Client: An aspartate sits at the very end of a helix in my target, an HTH arsR-type domain-containing protein from Pseudomonadota. What should a nanobody offer that residue and its surroundings?

Target: MNTMIQAGAKSEQGRVFELAAELFAVLATPMRLQVLSALCEREKSVSELLAEIDTTQPNLSQHLAVLYRTGVVAKRKEGTQVIYRVQSEKAVALCRGVCTQIAIELDEPDALPPGQAISPAQIARPC

Starting nanobody: DVQLQASGGGSVQAGGSLRLSCVASQNSLAFGAMGWYRQVPGSQRERVALIQDDSTSYAGSVEGRFTISRDNAKNSIYLQMNNLKPEDSAVYYCRAYAILGYWGQGTQVTVSS

Backbone model:
Amino acid sequence: MNTMIQAGAKSEQGRVFELAAELFAVLATPMRLQVLSALCEREKSVSELLAEIDTTQPNLSQHLAVLYRTGVVAKRKEGTQVIYRVQSEKAVALCRGVCTQIAIELDEPDALPPGQAISPAQIARPC
Amino acid sequence: DVQLQASGGGSVQAGGSLRLSCVASQNSLAFGAMGWYRQVPGSQRERVALIQDDSTSYAGSVEGRFTISRDNAKNSIYLQMNNLKPEDSAVYYCRAYAILGYWGQGTQVTVSS
């Protein structure tokens, strides 16, 4: 009984890292981060995304296909348009957390507040 | 599109108080952090206060005198400025952080000696 519980935890731990790595790989492109940023405000058509993101329609469509195929965004037809929306809450949470902190640092890089900087103890903690 | 409206600036005597307000259009709960910045002509913009979840932080020059707060029901943040000094005179801007950052229009604060 105890062995089955520990085996389940090992299997679940390994799968957690595999799924996280897949999500990081999807998010490791500035274009796909910009798409997520635009969709966090509301769902949008391809035309609306092109108005907000400096890119070509073929390049945007390629990245939307990746986001759709990996389940990060969903789409539906509405008349003659395709409307995209965020589907992965964890993708949005990760993007928002990282991008918010980077934006705060870029606004005043020497004024990091106490408690928001990663301490050496937090980085050095063993797995 | 997110709009930020800052208000509450004005002129006061040294030692006086002012309260700045920043109202966000729509759903301020979507922001991971919000803050106040100030700028005098010819200087770099300086962070004055930041609120992120339950945490607040302040520039050393205003700590103990300024208080940032958030009212989610009104989609607003505030900056209570007490014991104002002439060196606090500046244009004050609010800032919101989501995946993108947003600035409000500035509001002038002038403190006379």

Consultant: That is target D107. In the starting design it meets binder R95, Y97 and Y37, while binder I99 rests against target S37, C95 and C99. Numbering is sequential along each chain, with no antibody scheme. None of these binders has been made or assayed, so structures and binding effects alike are predictions. Each step is compared with the baseline, the best design so far.

Client: What happens with S57->R in CDR2 and Y97->H in CDR3?

Consultant: The pair is inferior by the score, and the binder has no reliable placement. S57 has no lasting contact, whereas Y97 lies against target T100, A103 and I104 and hydrogen-bonds to D107. Losing tyrosine may be the cost, but the edits aren't separated.

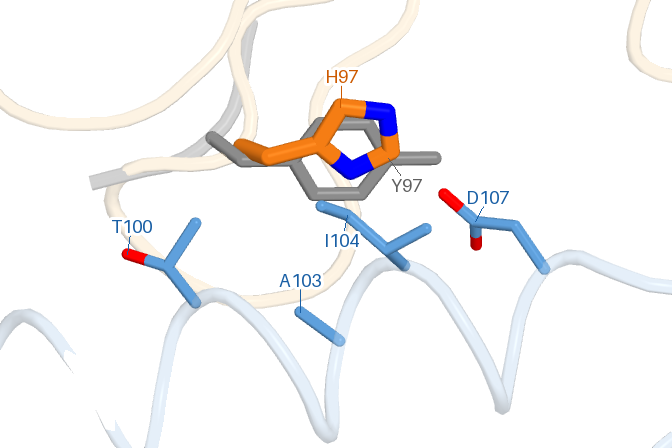
Y97->H beside target T100, A103, I104 and D107, with the old side chain gray, the new orange and the target blue. Dashes in these pictures mark polar contacts in a single prediction; the text follows the consensus of the predictions, so the two can differ.

Client: And Y97->I alone?

Consultant: It is expected to be a weaker binder, again with uncertain placement. Isoleucine stays hydrophobic but lacks both the broad ring and the hydroxyl that reaches target D107.

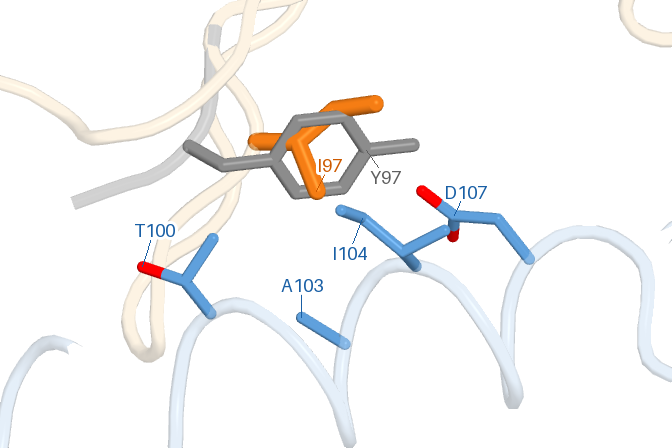
Y97->I, overlaid on the baseline pose, with target T100, A103, I104 and D107.

Client: What about L100->I in CDR3?

Consultant: The score is essentially unchanged, so the baseline stays. Either side chain only grazes target S37, which probably leaves branching little to affect.

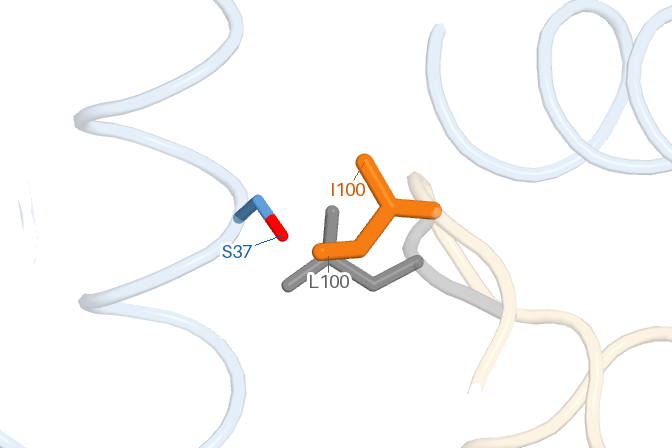
L100->I near target S37.

Client: How do R95->H and Y102->T, both in CDR3, fare?

Consultant: Together they are inferior by the score, with no dependable binding geometry. R95 forms a salt bridge with target D107, and Y102 hydrogen-bonds to target E41. Both replacements are shorter and may fall short of those acids.

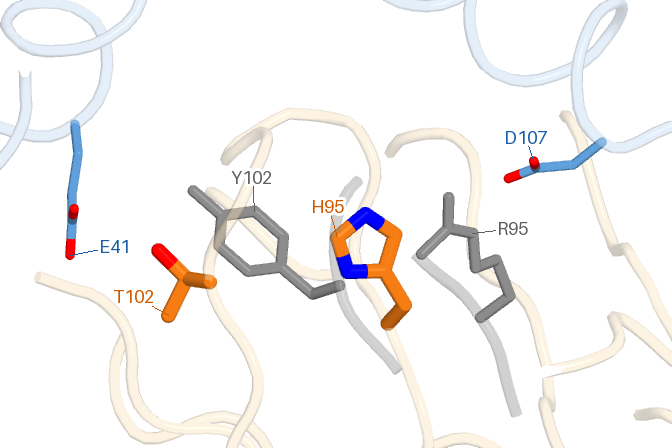
R95->H and Y102->T with target E41 and D107.

Client: And R95->Q by itself?

Consultant: Expect a weaker binder, with no settled pose. Glutamine can hydrogen-bond but is neutral, so this isolated edit suggests that target D107 favors a long, positive partner.

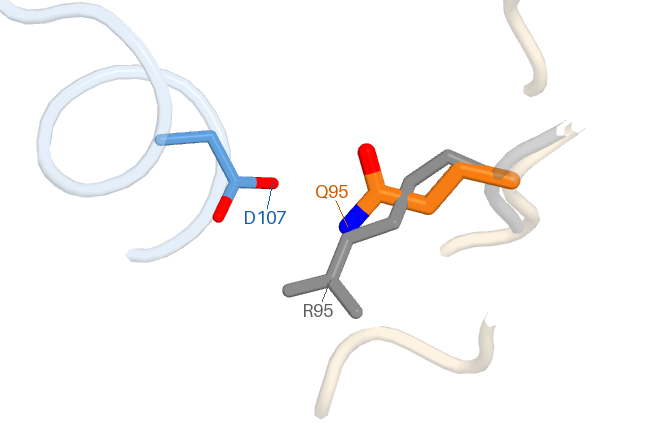
R95->Q, overlaid on the baseline pose, with target D107.

Client: What does Y97->L do?

Consultant: It too is inferior by the score and cannot be placed reliably. Like isoleucine, leucine may cover target T100, A103 and I104 less well than a flat ring.

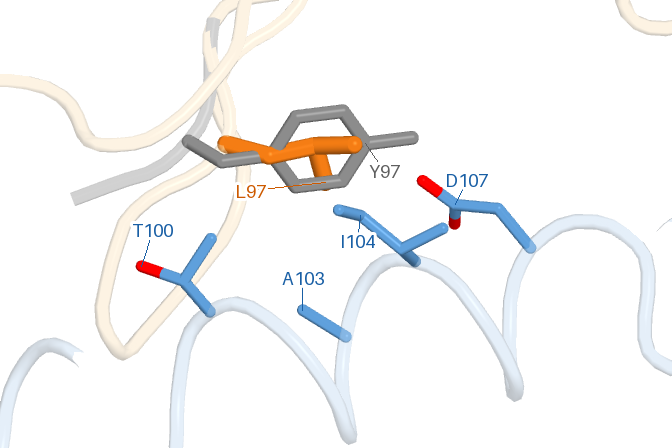
Y97->L, overlaid on the baseline pose, with target T100, A103, I104 and D107.

Client: Take A33->Y in CDR1 with Y102->F.

Consultant: That is expected to be a far weaker binder, and its pose is unresolved. A33 sits just within reach of target T100 and I104, where tyrosine could crowd the helix. Phenylalanine also lacks Y102's hydroxyl for target E41, so either edit could contribute.

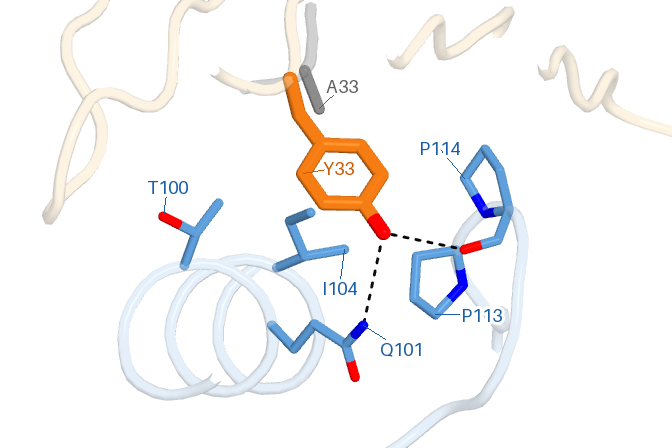
A33->Y with target T100, Q101, I104, P113 and P114.

Client: How about G32->N in CDR1 with Y97->F?

Consultant: This design is superior by the score, and both edits enter the baseline. Where glycine only skims target T100, N32 lies against R96 and T100, hydrogen-bonding to T100 and the R96 backbone. F97 keeps the ring's packing but loses the bond to target D107, which binder Y37 now supplies. Binder A30 also gains a backbone bond to target R96. The tyrosine hydroxyl looks dispensable here, though neither edit earns sole credit.

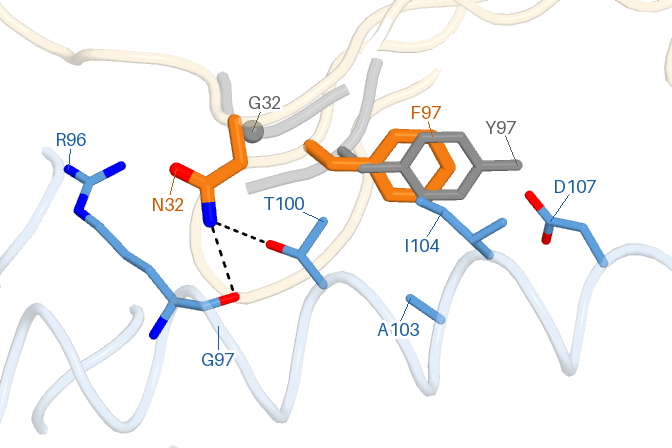
G32->N and Y97->F with target R96, T100, A103, I104 and D107.

Client: What of N32->R with I99->S in CDR3?

Consultant: The score is about level, and the baseline holds. R32 makes no lasting contact. S99 exchanges isoleucine's packing against target L36, S37, C40, C95, R96 and C99 for a backbone hydrogen bond to T100. The contacts don't explain why such losses cost so little.

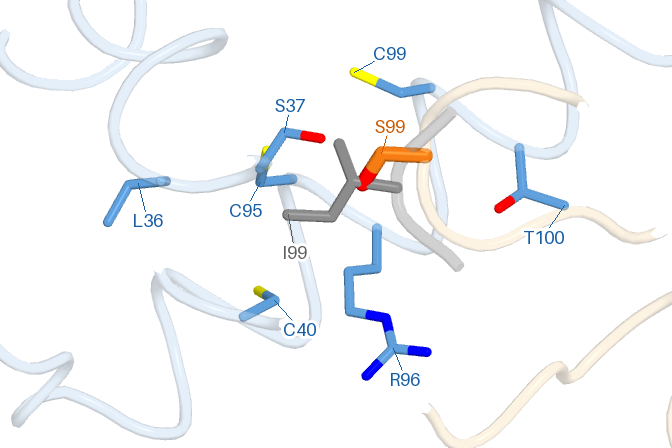
I99->S with target L36, S37, C40, C95, R96, C99 and T100.

Client: And A30->T with N32->T, both in CDR1?

Consultant: Predicted binding is much the same, so neither is kept. The hydrogen bonds from both positions give way to glancing contact with target R96 and T100, suggesting those bonds are not essential.

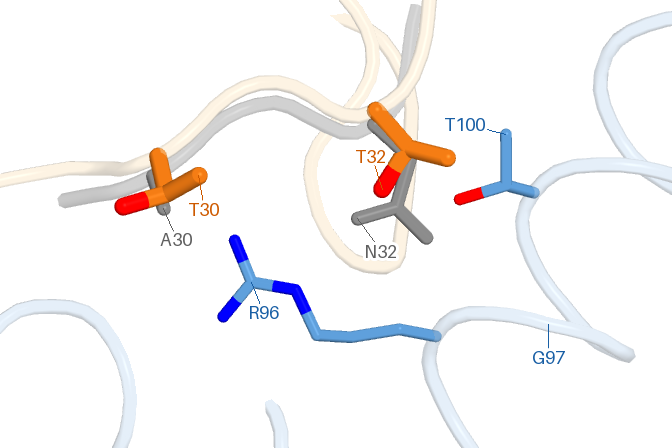
A30->T and N32->T with target R96, G97 and T100.

Client: What comes of I99->F with L100->N?

Consultant: It is expected to be a stronger binder and becomes the baseline. F99 keeps isoleucine's contacts, adds target V92 and hydrogen-bonds through its backbone to T100. Binder N100 merely brushes target A103 instead of S37. Binder A30 and A98 lose backbone bonds, while N32 gains a bond to target R96 and A98 packs there. The larger ring plausibly fills this cysteine-rich patch better, but its effect isn't isolated.

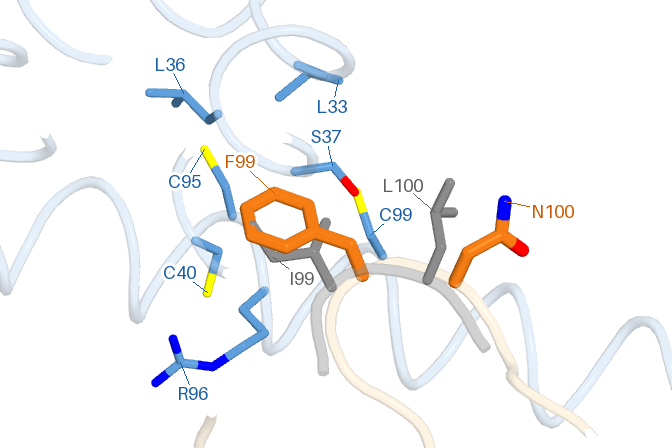
I99->F and L100->N with target L36, S37, C40, C95, R96 and C99.

Client: Consider L50->F in CDR2 with F99->Y.

Consultant: The result is far inferior by the score. F50 still leans on target I104, but Y99 loses L36, V92 and one backbone bond to T100. Binder N32 also loses packing on target R96 and T100. New contacts, including a salt bridge from binder R47 to target D107, don't compensate. The hydroxyl may suit this largely nonpolar patch poorly, or F50 may shift the binder.

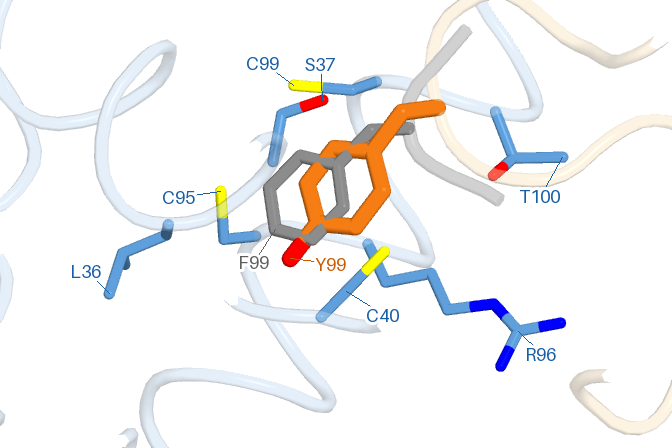
F99->Y with target L36, S37, C40, C95, R96, C99 and T100.

Client: What does A30->M give?

Consultant: A design superior by the score, so M30 joins the baseline. Alanine scarcely reaches target R96, while methionine settles against C40 and E41, taking over from binder L29. Its long, flexible side chain probably fits that surface well enough to outweigh a lost bond between binder N32 and target R96.

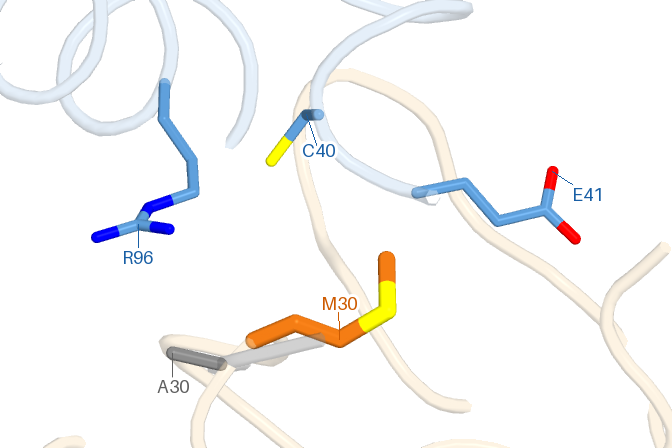
A30->M with target C40, E41 and R96.

Client: And L50->E with F99->L?

Consultant: A far weaker binder is expected, with no trustworthy pose. Glutamate puts a charge where leucine covers hydrophobic target I104, and L99 gives up the ring lying among the target's cysteines. Their shares can't be separated.

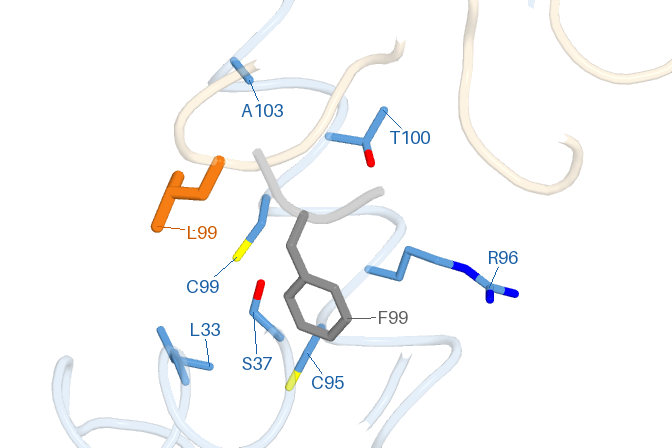
F99->L, overlaid on the baseline pose, with target L33, S37, C95, R96 and C99.

Client: What about A33->L?

Consultant: By the score it is far inferior, and the binder's placement becomes uncertain. Together with the tyrosine variant, this single edit suggests there is little spare room beside target T100 and I104.

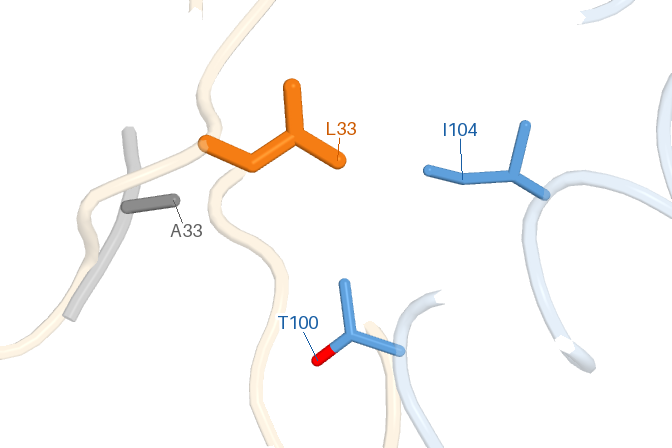
A33->L with target T100 and I104.

Client: How does M30->R with F97->L compare?

Consultant: It is expected to be a weaker binder. R30 gives up methionine's packing and only grazes target E41 and R96. L97 still contacts target T100, A103 and I104, so leucine can sit there in this background. Hydrogen bonds rearrange too, with binder N32 and F99 each losing one to target T100 as others form, which leaves the cause open.

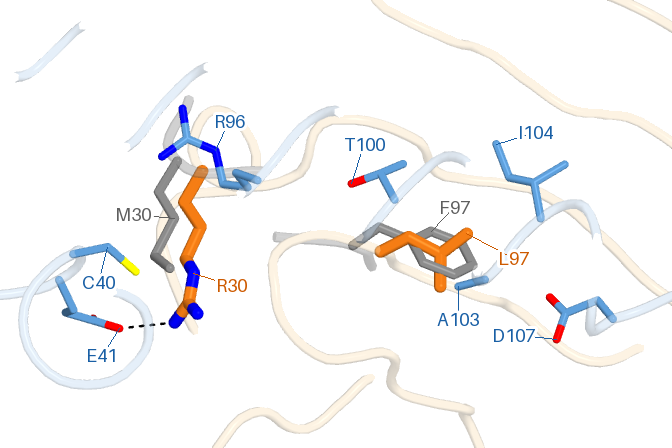
M30->R and F97->L with target C40, E41, R96, T100, A103 and I104.

Client: And Q26->G with N32->T, both in CDR1?

Consultant: That pair is inferior by the score. Glycine removes Q26's hydrogen bond and packing with target E41, and binder M30 loses E41 as well, although L29 moves in. T32 retains contact with target R96 and a bond to T100. Since an earlier design tolerates T32, losing Q26 is the likelier cause, though unproven.

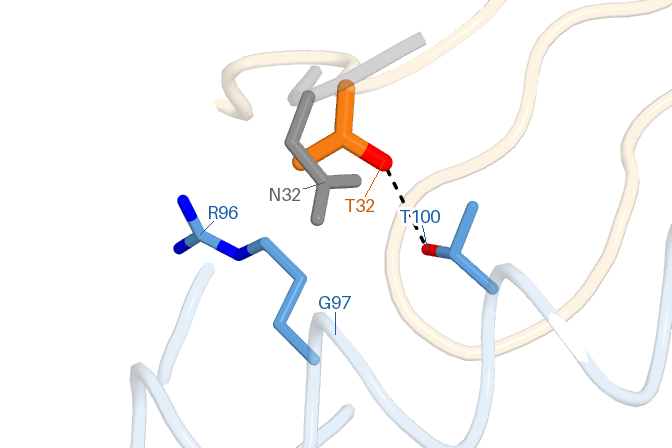
N32->T with target R96, G97 and T100.

Client: Which design comes out best overall?

Consultant: The one carrying A30->M, G32->N, Y97->F, I99->F and L100->N. It is far superior to the start by the score, and its interface is predicted with confidence.

Final nanobody: DVQLQASGGGSVQAGGSLRLSCVASQNSLMFNAMGWYRQVPGSQRERVALIQDDSTSYAGSVEGRFTISRDNAKNSIYLQMNNLKPEDSAVYYCRAFAFNGYWGQGTQVTVSS

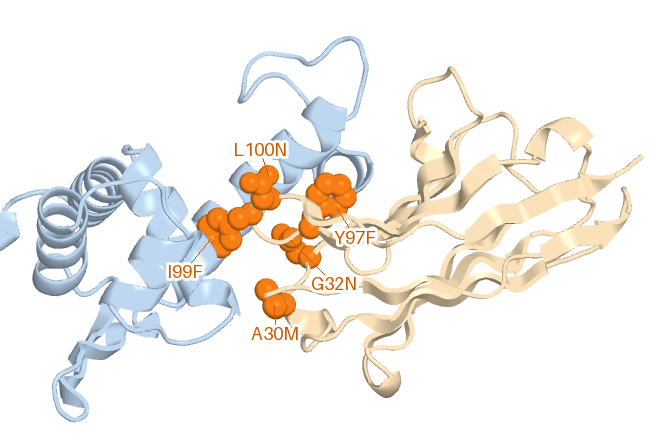
The final complex, with the target pale blue, the binder pale orange and side chains that differ from the start as orange spheres.

Client: So what does this target want from a binder?

Consultant: The predictions favor arginine at binder position 95 for target D107, supported by Y37, with framework R47 pairing with target E108. They favor an aromatic ring at binder 97 across target T100, A103 and I104, with L50 also covering I104. Phenylalanine at binder 99 suits the patch around target L36, C40, C95 and C99, though one serine design holds level with isoleucine. Binder M30 and Q26 give packing and a hydrogen bond around target C40 and E41. Binder N32 fits target R96 and T100 but seems replaceable, and binder position 100 makes little contact.

They argue against bulk at binder 33, removing the charge at 95 and aliphatic replacements at 97. More tentatively, because the evidence comes from paired edits, they disfavor glutamate or phenylalanine at 50, tyrosine or leucine at 99, arginine at 30 and glycine at 26.